Scientist: The target is a Roadblock/LAMTOR2 domain-containing protein from Opitutaceae, and our binder is a nanobody facing a site of helices and neighboring loops.

Target sequence: MQPDGSVAGEVLGAVIEMPSGGGYDTLAAYADGTARYLNFSGKAIFWDQPDEKIKALCKSLIDSTIPASGAARPRTTLSLPKGDAQVTLLTRSGNYVIVNPPQSVVEAGAALMIEMMNGVKQGKNAPAPKKED

Starting nanobody: QVQLQESGGGLVQPGGSLRLSCAASGRTSSAVYMSWFRQAPGKEREFVAVANLNDGKTFYADSVQGRFTVSRDDAKNTVYLQMNSLKPEDTAVYYCAILTNLGSYNYKAYWGQGTQVTVSA

The predicted pose of the binder on its target:
């Protein structure tokens, strides 16, 4: 008899939700090398341009979730955790959530987020630069 | 295709040690991770530890870091979980899982039946 909730099939992306500033920061990484960041204040980065470092960091984040995927449960609601971080695996068979994922997942997410922010400062894959800021 | 059998569980006093084994049989050539999970009564299953079979790296849940160690015997297709300094909160059924890569990000998980660990004064 096997435990319920095993993740099976193709993993298409991972979405980290972390408490921040009285709300949540959200970081999504997709297998195609695209990523999305939304912070608690509503500021967003939509990364769609080809970039080998961003692509590698997306892969790193997705890969970091796999060892703990056996603790993932089907995600049937959009509710956020109460003060805990969580990661959602986007799969062909549905979405699965790990609450309080291993530190390696958090570290991989942080690395991707930092690289996205640096790329915006350098004018890569960002909305047109804002002069008045 | 892949069968897993855990062993080594039992009753132990706080501060004691146990070594769990997870023996894999069948087709393991696509295996990329061997992971340990545990589930206490009334709680959700949680991650404990993993061995990455490709690069040898190991990772641990914060609650067991420094107390538990994963090791491997590739000749026997067996992964071990050495559990030291056991606490009552470590009481759970322990499961091993092997994750095989079927291509790209496509994974298949195989599970053992579980072995009971009880830490009680």
């Amino acid at each position: 008899m096997q435990p319920d909730g095993s993740v099976a099939g193709e993993v298409l992306g991972a979405v980290i939700e972390m408490p921040s500033g009285g709300g949540y920061d959200t970081l999504a990484a997709y297998a195609d090398g695209t990523a999305r960041y939304l912070n608690f204040s509503g500021k967003a980065i939509f990364w769609d341009q080809p970039d080998e470092k961003i692509k590698a960091l997306c892969k790193s984040l997705i890969d970091s979730t796999i060892p703990a995927s056996g603790a993932a449960r089907p995600r049937t609601t959009l509710s956020l955790p109460k003060g805990d971080a969580q990661v959602t695996l986007l799969t062909r068979s549905g979405n699965y959530v790990i609450v309080n994922p291993p530190q390696s997942v958090v570290e991989a997410g942080a690395a991707l987020m930092i690289e996205m922010m640096n790329g915006v400062k350098q004018g890569k894959n960002a909305p047109a630069p804002k002069k008045e800021d | 295709q892949v069968q897993l059998q855990e062993s080594g569980g039992g009753l132990v006093q706080p501060g004691g040690s146990l070594r769990l084994s997870c023996a894999a049989s069948g087709r393991t050539s696509s295996a990329v991770y061997m992971s340990w999970f545990r589930q206490a009564p009334g709680k959700e299953r949680e991650f404990v530890a993993v061995a990455n079979l490709n690069d040898g790296k190991t990772f641990y849940a914060d609650s067991v870091q420094g107390r538990f160690t994963v090791s491997r015997d590739d000749a026997k297709n067996t992964v071990y979980l050495q559990m030291n300094s056991l606490k009552p909160e470590d009481t759970a059924v322990y499961y091993c899982a092997i994750l095989t890569n079927l291509g790209s990000y496509n994974y298949k998980a195989y599970w053992g039946q579980g072995t009971q660990v009880t830490v009680s004064a």

Colleague: All structures and binding effects here are computed predictions, not measurements. Numbering runs sequentially along each chain, without an antibody scheme. The nanobody's CDR loops and framework surround target I66 to A71, while CDR3 also reaches target G9 to V11. Each mutant is compared with the parent sequence, meaning the best design so far.

Scientist: Take T28I/L99Q. Binder T28 in CDR1 has no stable contact, and L99 in CDR3 rests against target I66 and P67. Does the mutant gain or lose affinity?

Colleague: It gains predicted affinity and becomes the parent sequence. Q99 still touches target I66 and adds hydrogen bonds to its backbone and to target S69. I28 makes no lasting contact, so the new amide probably helps, though neither swap is isolated.

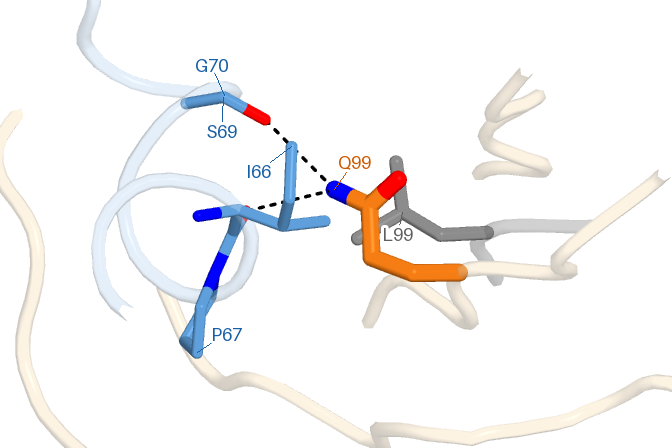
L99Q beside target I66, P67, S69 and G70, with the old side chain gray, the new one orange and target residues blue. Only one of the repeated predictions is pictured each time, with dashes for its possible hydrogen bonds; some don't hold up in repeat predictions, and the text doesn't count them.

Scientist: In S35W/K108L, binder S35 in CDR1 hydrogen-bonds to the target's P67 backbone, while K108 in CDR3 has no regular partner. Where does this mutant stand?

Colleague: Far behind the parent sequence, with no reliable binding pose predicted. Tryptophan may be too bulky for the space serine occupies.

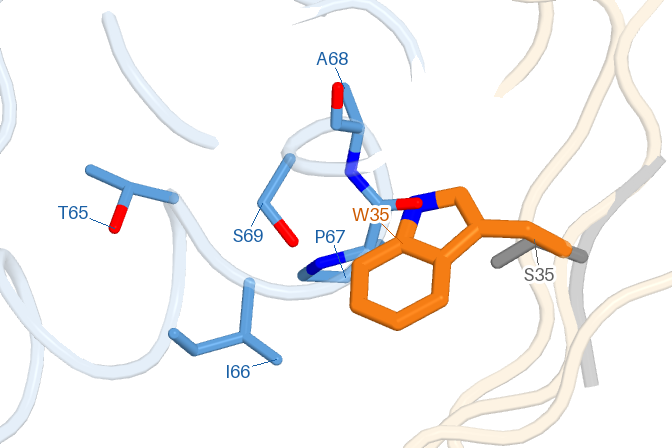
S35W overlaid on the parent pose, with target T65 through S69.

Scientist: S35D/N106H replaces that serine along with CDR3's N106, which grazes target G9 and E10. What's the binding outcome?

Colleague: A large predicted reduction, leaving the placement uncertain. Charged aspartate cannot donate a hydrogen bond to a backbone carbonyl as serine can, although the histidine may also contribute.

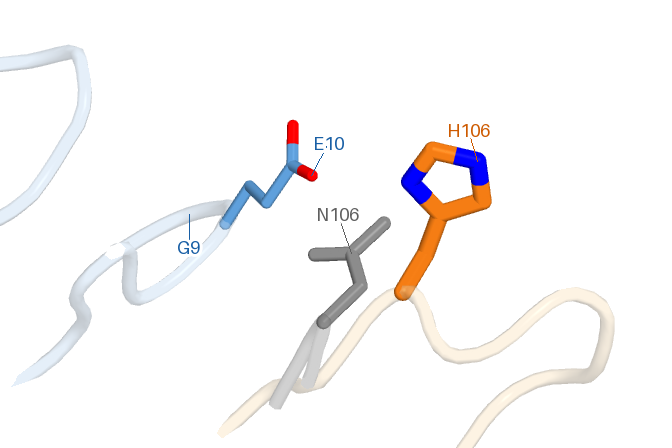
N106H overlaid on the parent pose, with target G9 and E10.

Scientist: S35A/Y105H pairs the serine with CDR3's Y105, which lies against target A31, K59 and I62 and shares a backbone hydrogen bond with target V11. Is that an affinity gain?

Colleague: No, predicted affinity falls sharply, and no dependable pose emerges. Alanine lacks serine's hydroxyl, and histidine offers less packing surface than tyrosine. Either could matter.

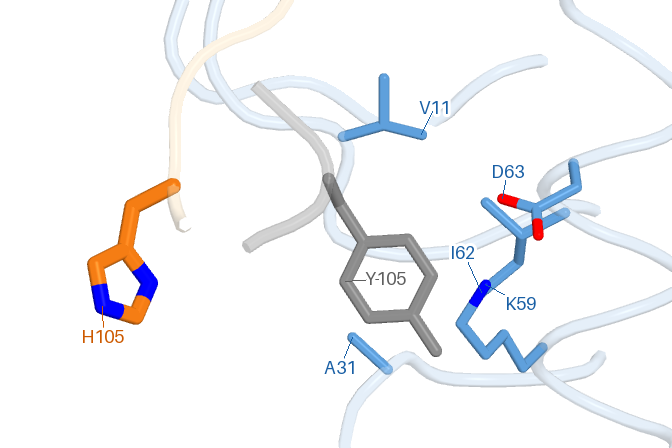
Y105H overlaid on the parent pose, with target V11, A31, K59 and I62.

Scientist: Q99L/A109E changes CDR3, where Q99 bonds to target I66 and S69 and A109 has no steady partner. Is affinity gained or lost?

Colleague: Much is predicted to be lost, with no convincing pose. Leucine cannot make the amide's hydrogen bonds, and glutamate may add a poorly accommodated charge.

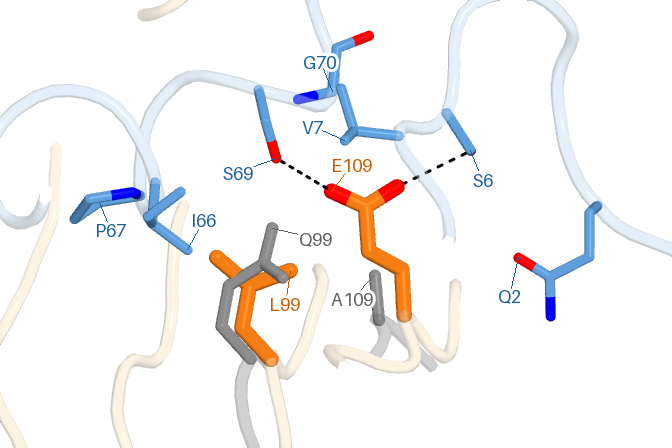
Q99L/A109E with target Q2, S6, V7, I66 and S69.

Scientist: In Y33V/Y105M, CDR1's Y33 covers target I66 and P67 and bonds to the D63 backbone, while binder Y105 touches target A31, K59 and I62. How does it compare?

Colleague: It is predicted to trail far behind, without a settled pose. Both swaps remove an aromatic ring and a hydroxyl, suggesting that hydrophobicity alone is insufficient at one or both positions.

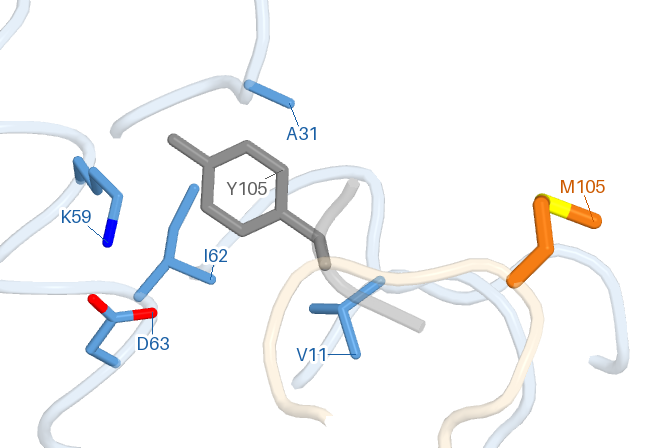
Y105M overlaid on the parent pose, with target V11, A31, K59 and I62.

Scientist: S30G/Q99L changes CDR1's S30, which has no stable contact, and binder Q99, bonded to target I66 and S69. What happens to binding?

Colleague: A predicted reduction. L99 settles against target I66 and P67, and G30 finds no partner. Leucine evidently fits, so the missing hydrogen bonds are the likelier cause.

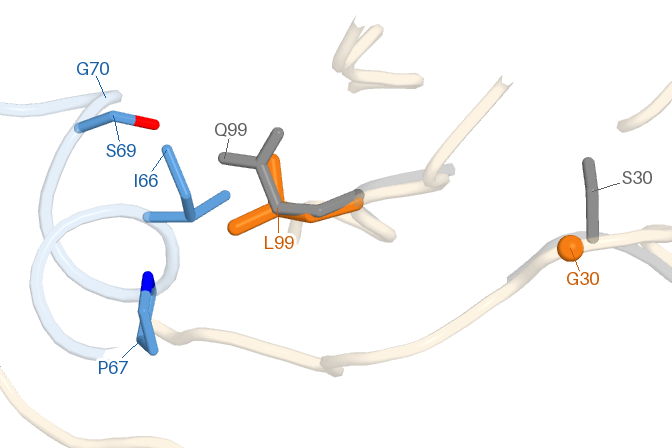
S30G/Q99L with target I66, P67, S69 and G70.

Scientist: Y105L/N106D replaces the binder tyrosine against target A31, K59 and I62, and the asparagine brushing target G9 and E10. Does affinity improve?

Colleague: No, it is expected to drop steeply, and the pose is unresolved. Leucine may fill the tyrosine's space poorly, and aspartate could repel target E10.

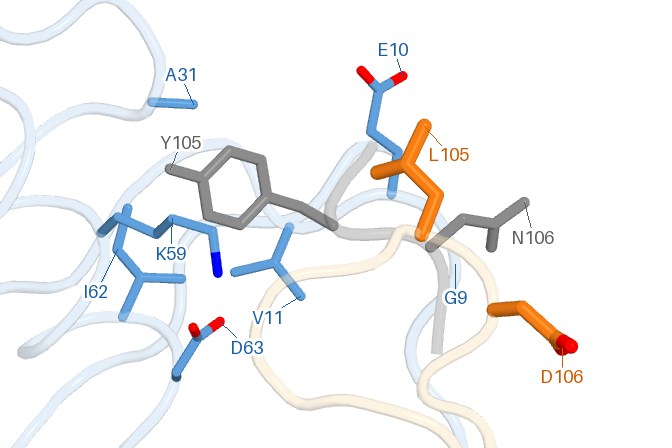
Y105L/N106D overlaid on the parent pose, with target G9, E10, A31, K59 and I62.

Scientist: S30N/Q99L again changes the binder's unengaged S30 and its Q99, partner of target I66 and S69. Gain or loss?

Colleague: A predicted loss. N30 has no lasting contact, and L99 again meets target I66 and P67. Two similar results with different residues at binder position 30 strengthen the case for glutamine at 99.

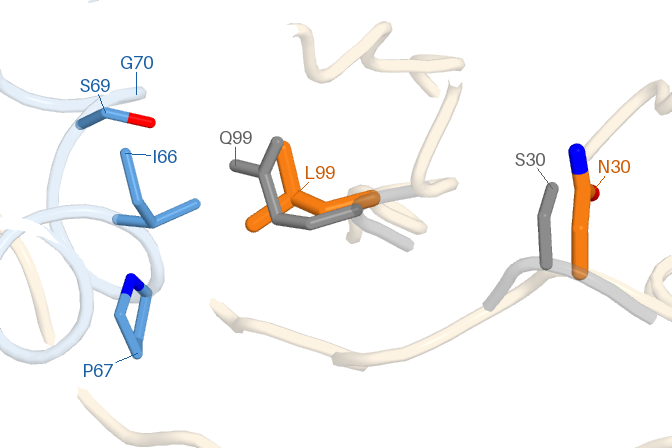
S30N/Q99L with target I66, P67, S69 and G70.

Scientist: Y105I/N106L revisits the binder ring beside target A31, K59 and I62, and its neighbor skimming target G9 and E10. Where does it land?

Colleague: Far behind in predicted binding, with no trustworthy pose. Branched isoleucine probably cannot reproduce a flat ring's packing, though losing the polar asparagine may hurt too.

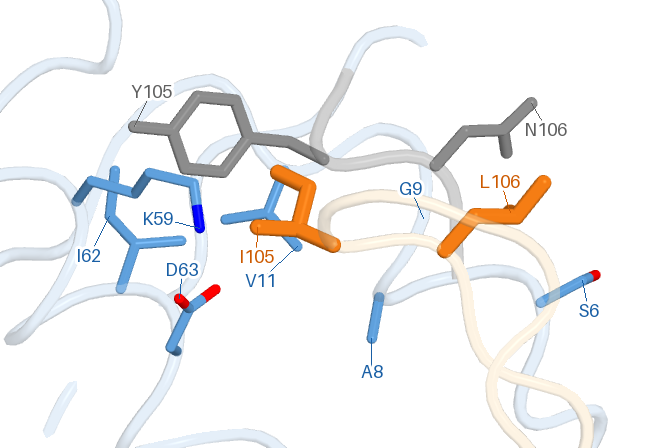
Y105I/N106L with target G9, V11, K59 and I62.

Scientist: In V50Y/A109P, CDR2's V50 touches target P67, while binder A109 has no steady partner. What's the outcome?

Colleague: A predicted improvement, making this the parent sequence. Y50 spans target P67 and P102 and hydrogen-bonds to target S104. P109 meets target A8, and binder Y107 gains a backbone bond with target G9. Binder F47 loses contact with target P67, and binder Q99 its bond to target I66. Tyrosine's reach and proline's stiffening of CDR3 may outweigh those losses.

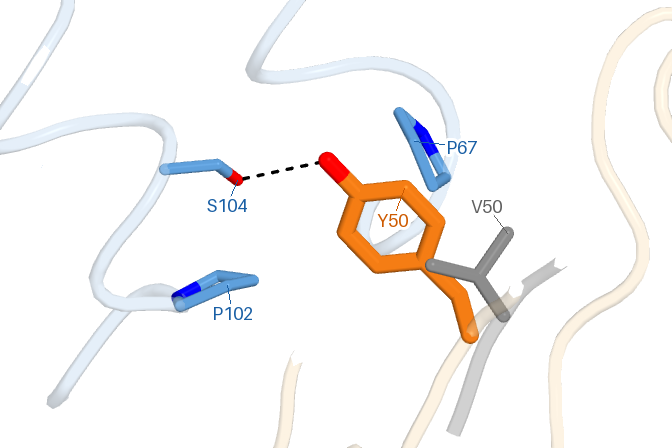
V50Y with target P67, P102 and S104.

Scientist: Y33H/Y50S replaces two binder tyrosines, the first contacting target D63, I66 and P67, the second target P67, P102 and S104. Does that raise affinity?

Colleague: No, computed affinity is much lower, with no clear placement. Shrinking both side chains probably strips away packing around target P67.

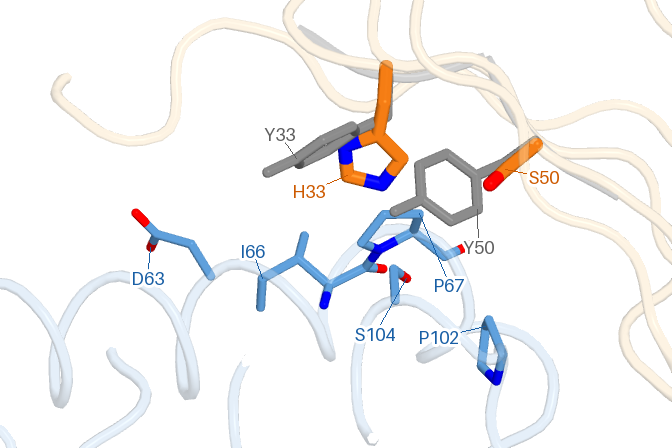
Y33H/Y50S overlaid on the parent pose, with target D63, I66, P67, P102 and S104.

Scientist: Y50R/P109K changes that same Y50 and the binder proline resting on target A8. Does it gain or lose?

Colleague: It loses heavily in the prediction, and no reliable complex emerges. Flexible, positively charged side chains seem poor substitutes for rings against these largely nonpolar residues.

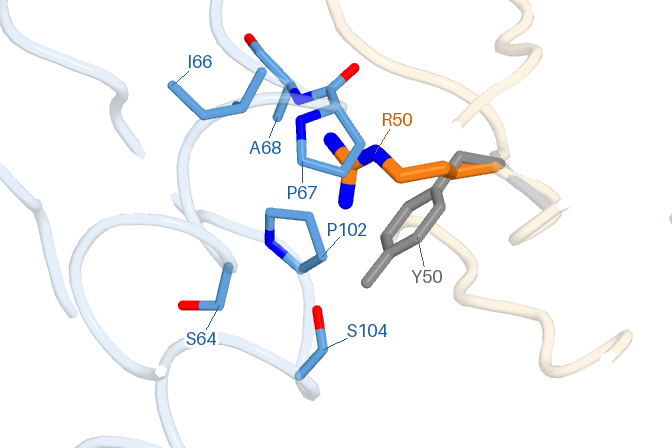
Y50R overlaid on the parent pose, with target P67, P102 and S104.

Scientist: In Y33E/Y107S, both binder tyrosines contact target D63 and I66, and CDR3's Y107 also pairs with the target's G9 backbone. Where does it stand?

Colleague: Far below the parent sequence in predicted binding, with an uncertain pose. Both rings over target I66 disappear, and glutamate may repel target D63.

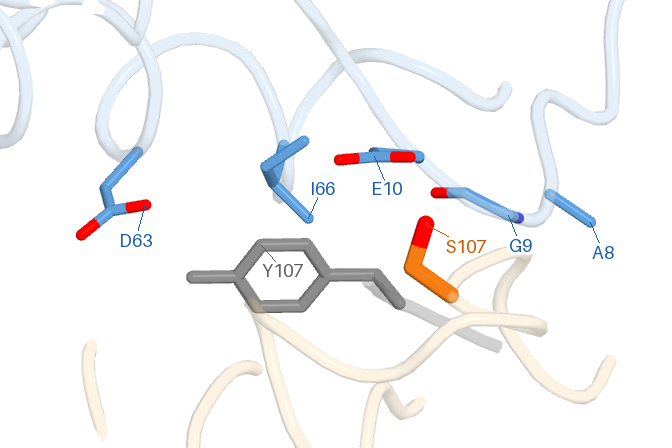
Y107S overlaid on the parent pose, with target G9, D63 and I66.

Scientist: S30D/N101R changes a CDR1 and a CDR3 residue, neither with a stable target contact. What does it do to binding?

Colleague: Predicted binding improves, and this becomes the parent sequence. R101 forms a salt bridge with target D63, despite the like charge of target K59 nearby. The binder's S104 backbone gains a hydrogen bond to target K59, and binder Y105 one to the target's A31 backbone, while binder W111 loses one to target S6. D30 stays unengaged, so arginine is the likelier contributor.

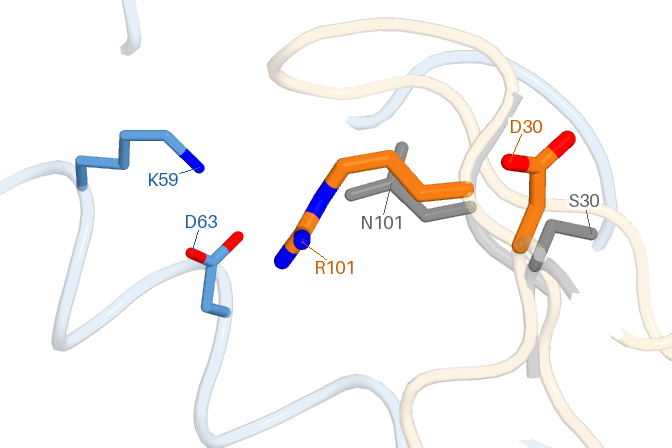
S30D/N101R with target K59 and D63.

Scientist: R101I/Y110T replaces the arginine paired with target D63, and CDR3's Y110, which only brushes target Q2. Is this an affinity gain?

Colleague: No, a large loss is predicted, without a credible pose. Isoleucine cannot form the salt bridge, which may explain part of it, but Y110 could also support the loop's shape.

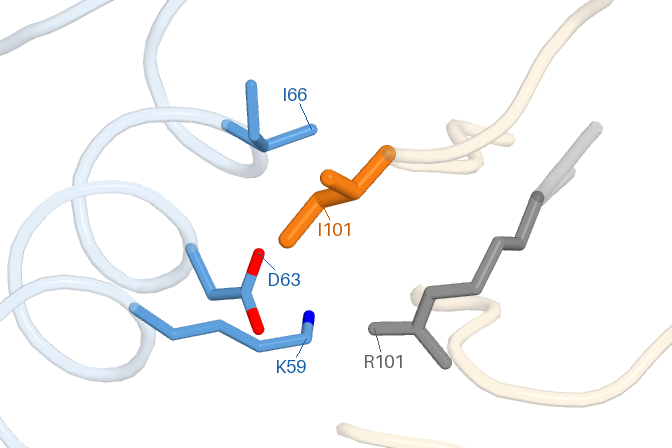
R101I overlaid on the parent pose, with target K59, D63 and I66.

Scientist: Y50V/R101S changes the binder tyrosine against target P67, P102 and S104, and the arginine bridging to target D63. Does affinity rise or fall?

Colleague: It falls greatly in the prediction. The pose shifts, and neither new residue holds a contact. Binder Y33, S104 and Y105 lose hydrogen bonds to target D63, K59 and A31, respectively, suggesting that one or both replaced residues help position the wider interface.

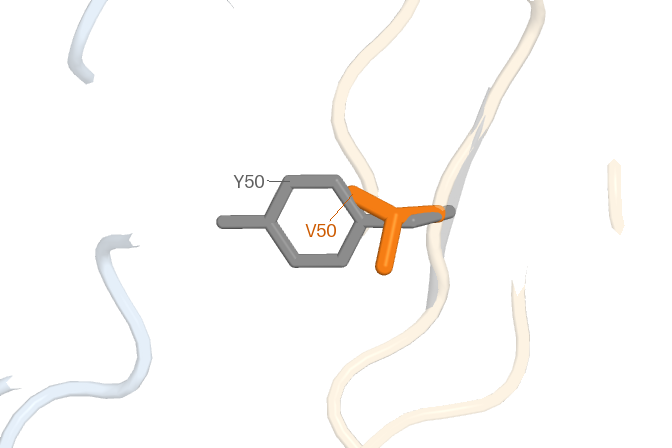
Y50V with the old binder overlaid on the new pose, and no target residue close enough to draw.

Scientist: Which design is best overall?

Colleague: The one carrying T28I/S30D/V50Y/L99Q/N101R/A109P. It is predicted to bind far better than the start, with a confidently modelled interface.

Final sequence: QVQLQESGGGLVQPGGSLRLSCAASGRISDAVYMSWFRQAPGKEREFVAYANLNDGKTFYADSVQGRFTVSRDDAKNTVYLQMNSLKPEDTAVYYCAIQTRLGSYNYKPYWGQGTQVTVSA

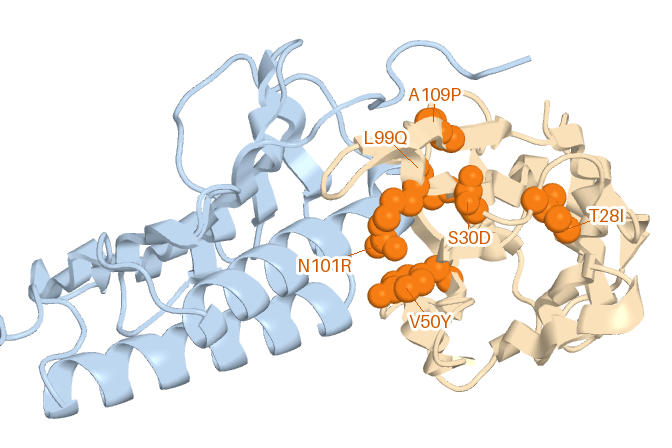
The final complex, with the target pale blue, the binder pale orange and side chains that differ from the start as orange spheres.

Scientist: So what does this target want from a binder?

Colleague: The predictions favor aromatic packing edged with hydrogen bonds: binder tyrosines at 33, 50 and 107 around target I66 and P67, and at 105 against target A31, K59 and I62. They also favor a small hydroxyl at binder 35 for the target's P67 backbone, glutamine at 99 for target S69, arginine at 101 for target D63, and proline at 109 beside target A8. Binder framework residues F37, R45, F47 and W111 add contacts, though none is varied here.

They disfavor shrinking those tyrosines, replacing binder S35, returning to leucine at 99, removing the arginine, or placing charges at 33, 50 or 109. Because every mutant carries two swaps, each single-position preference remains an inference.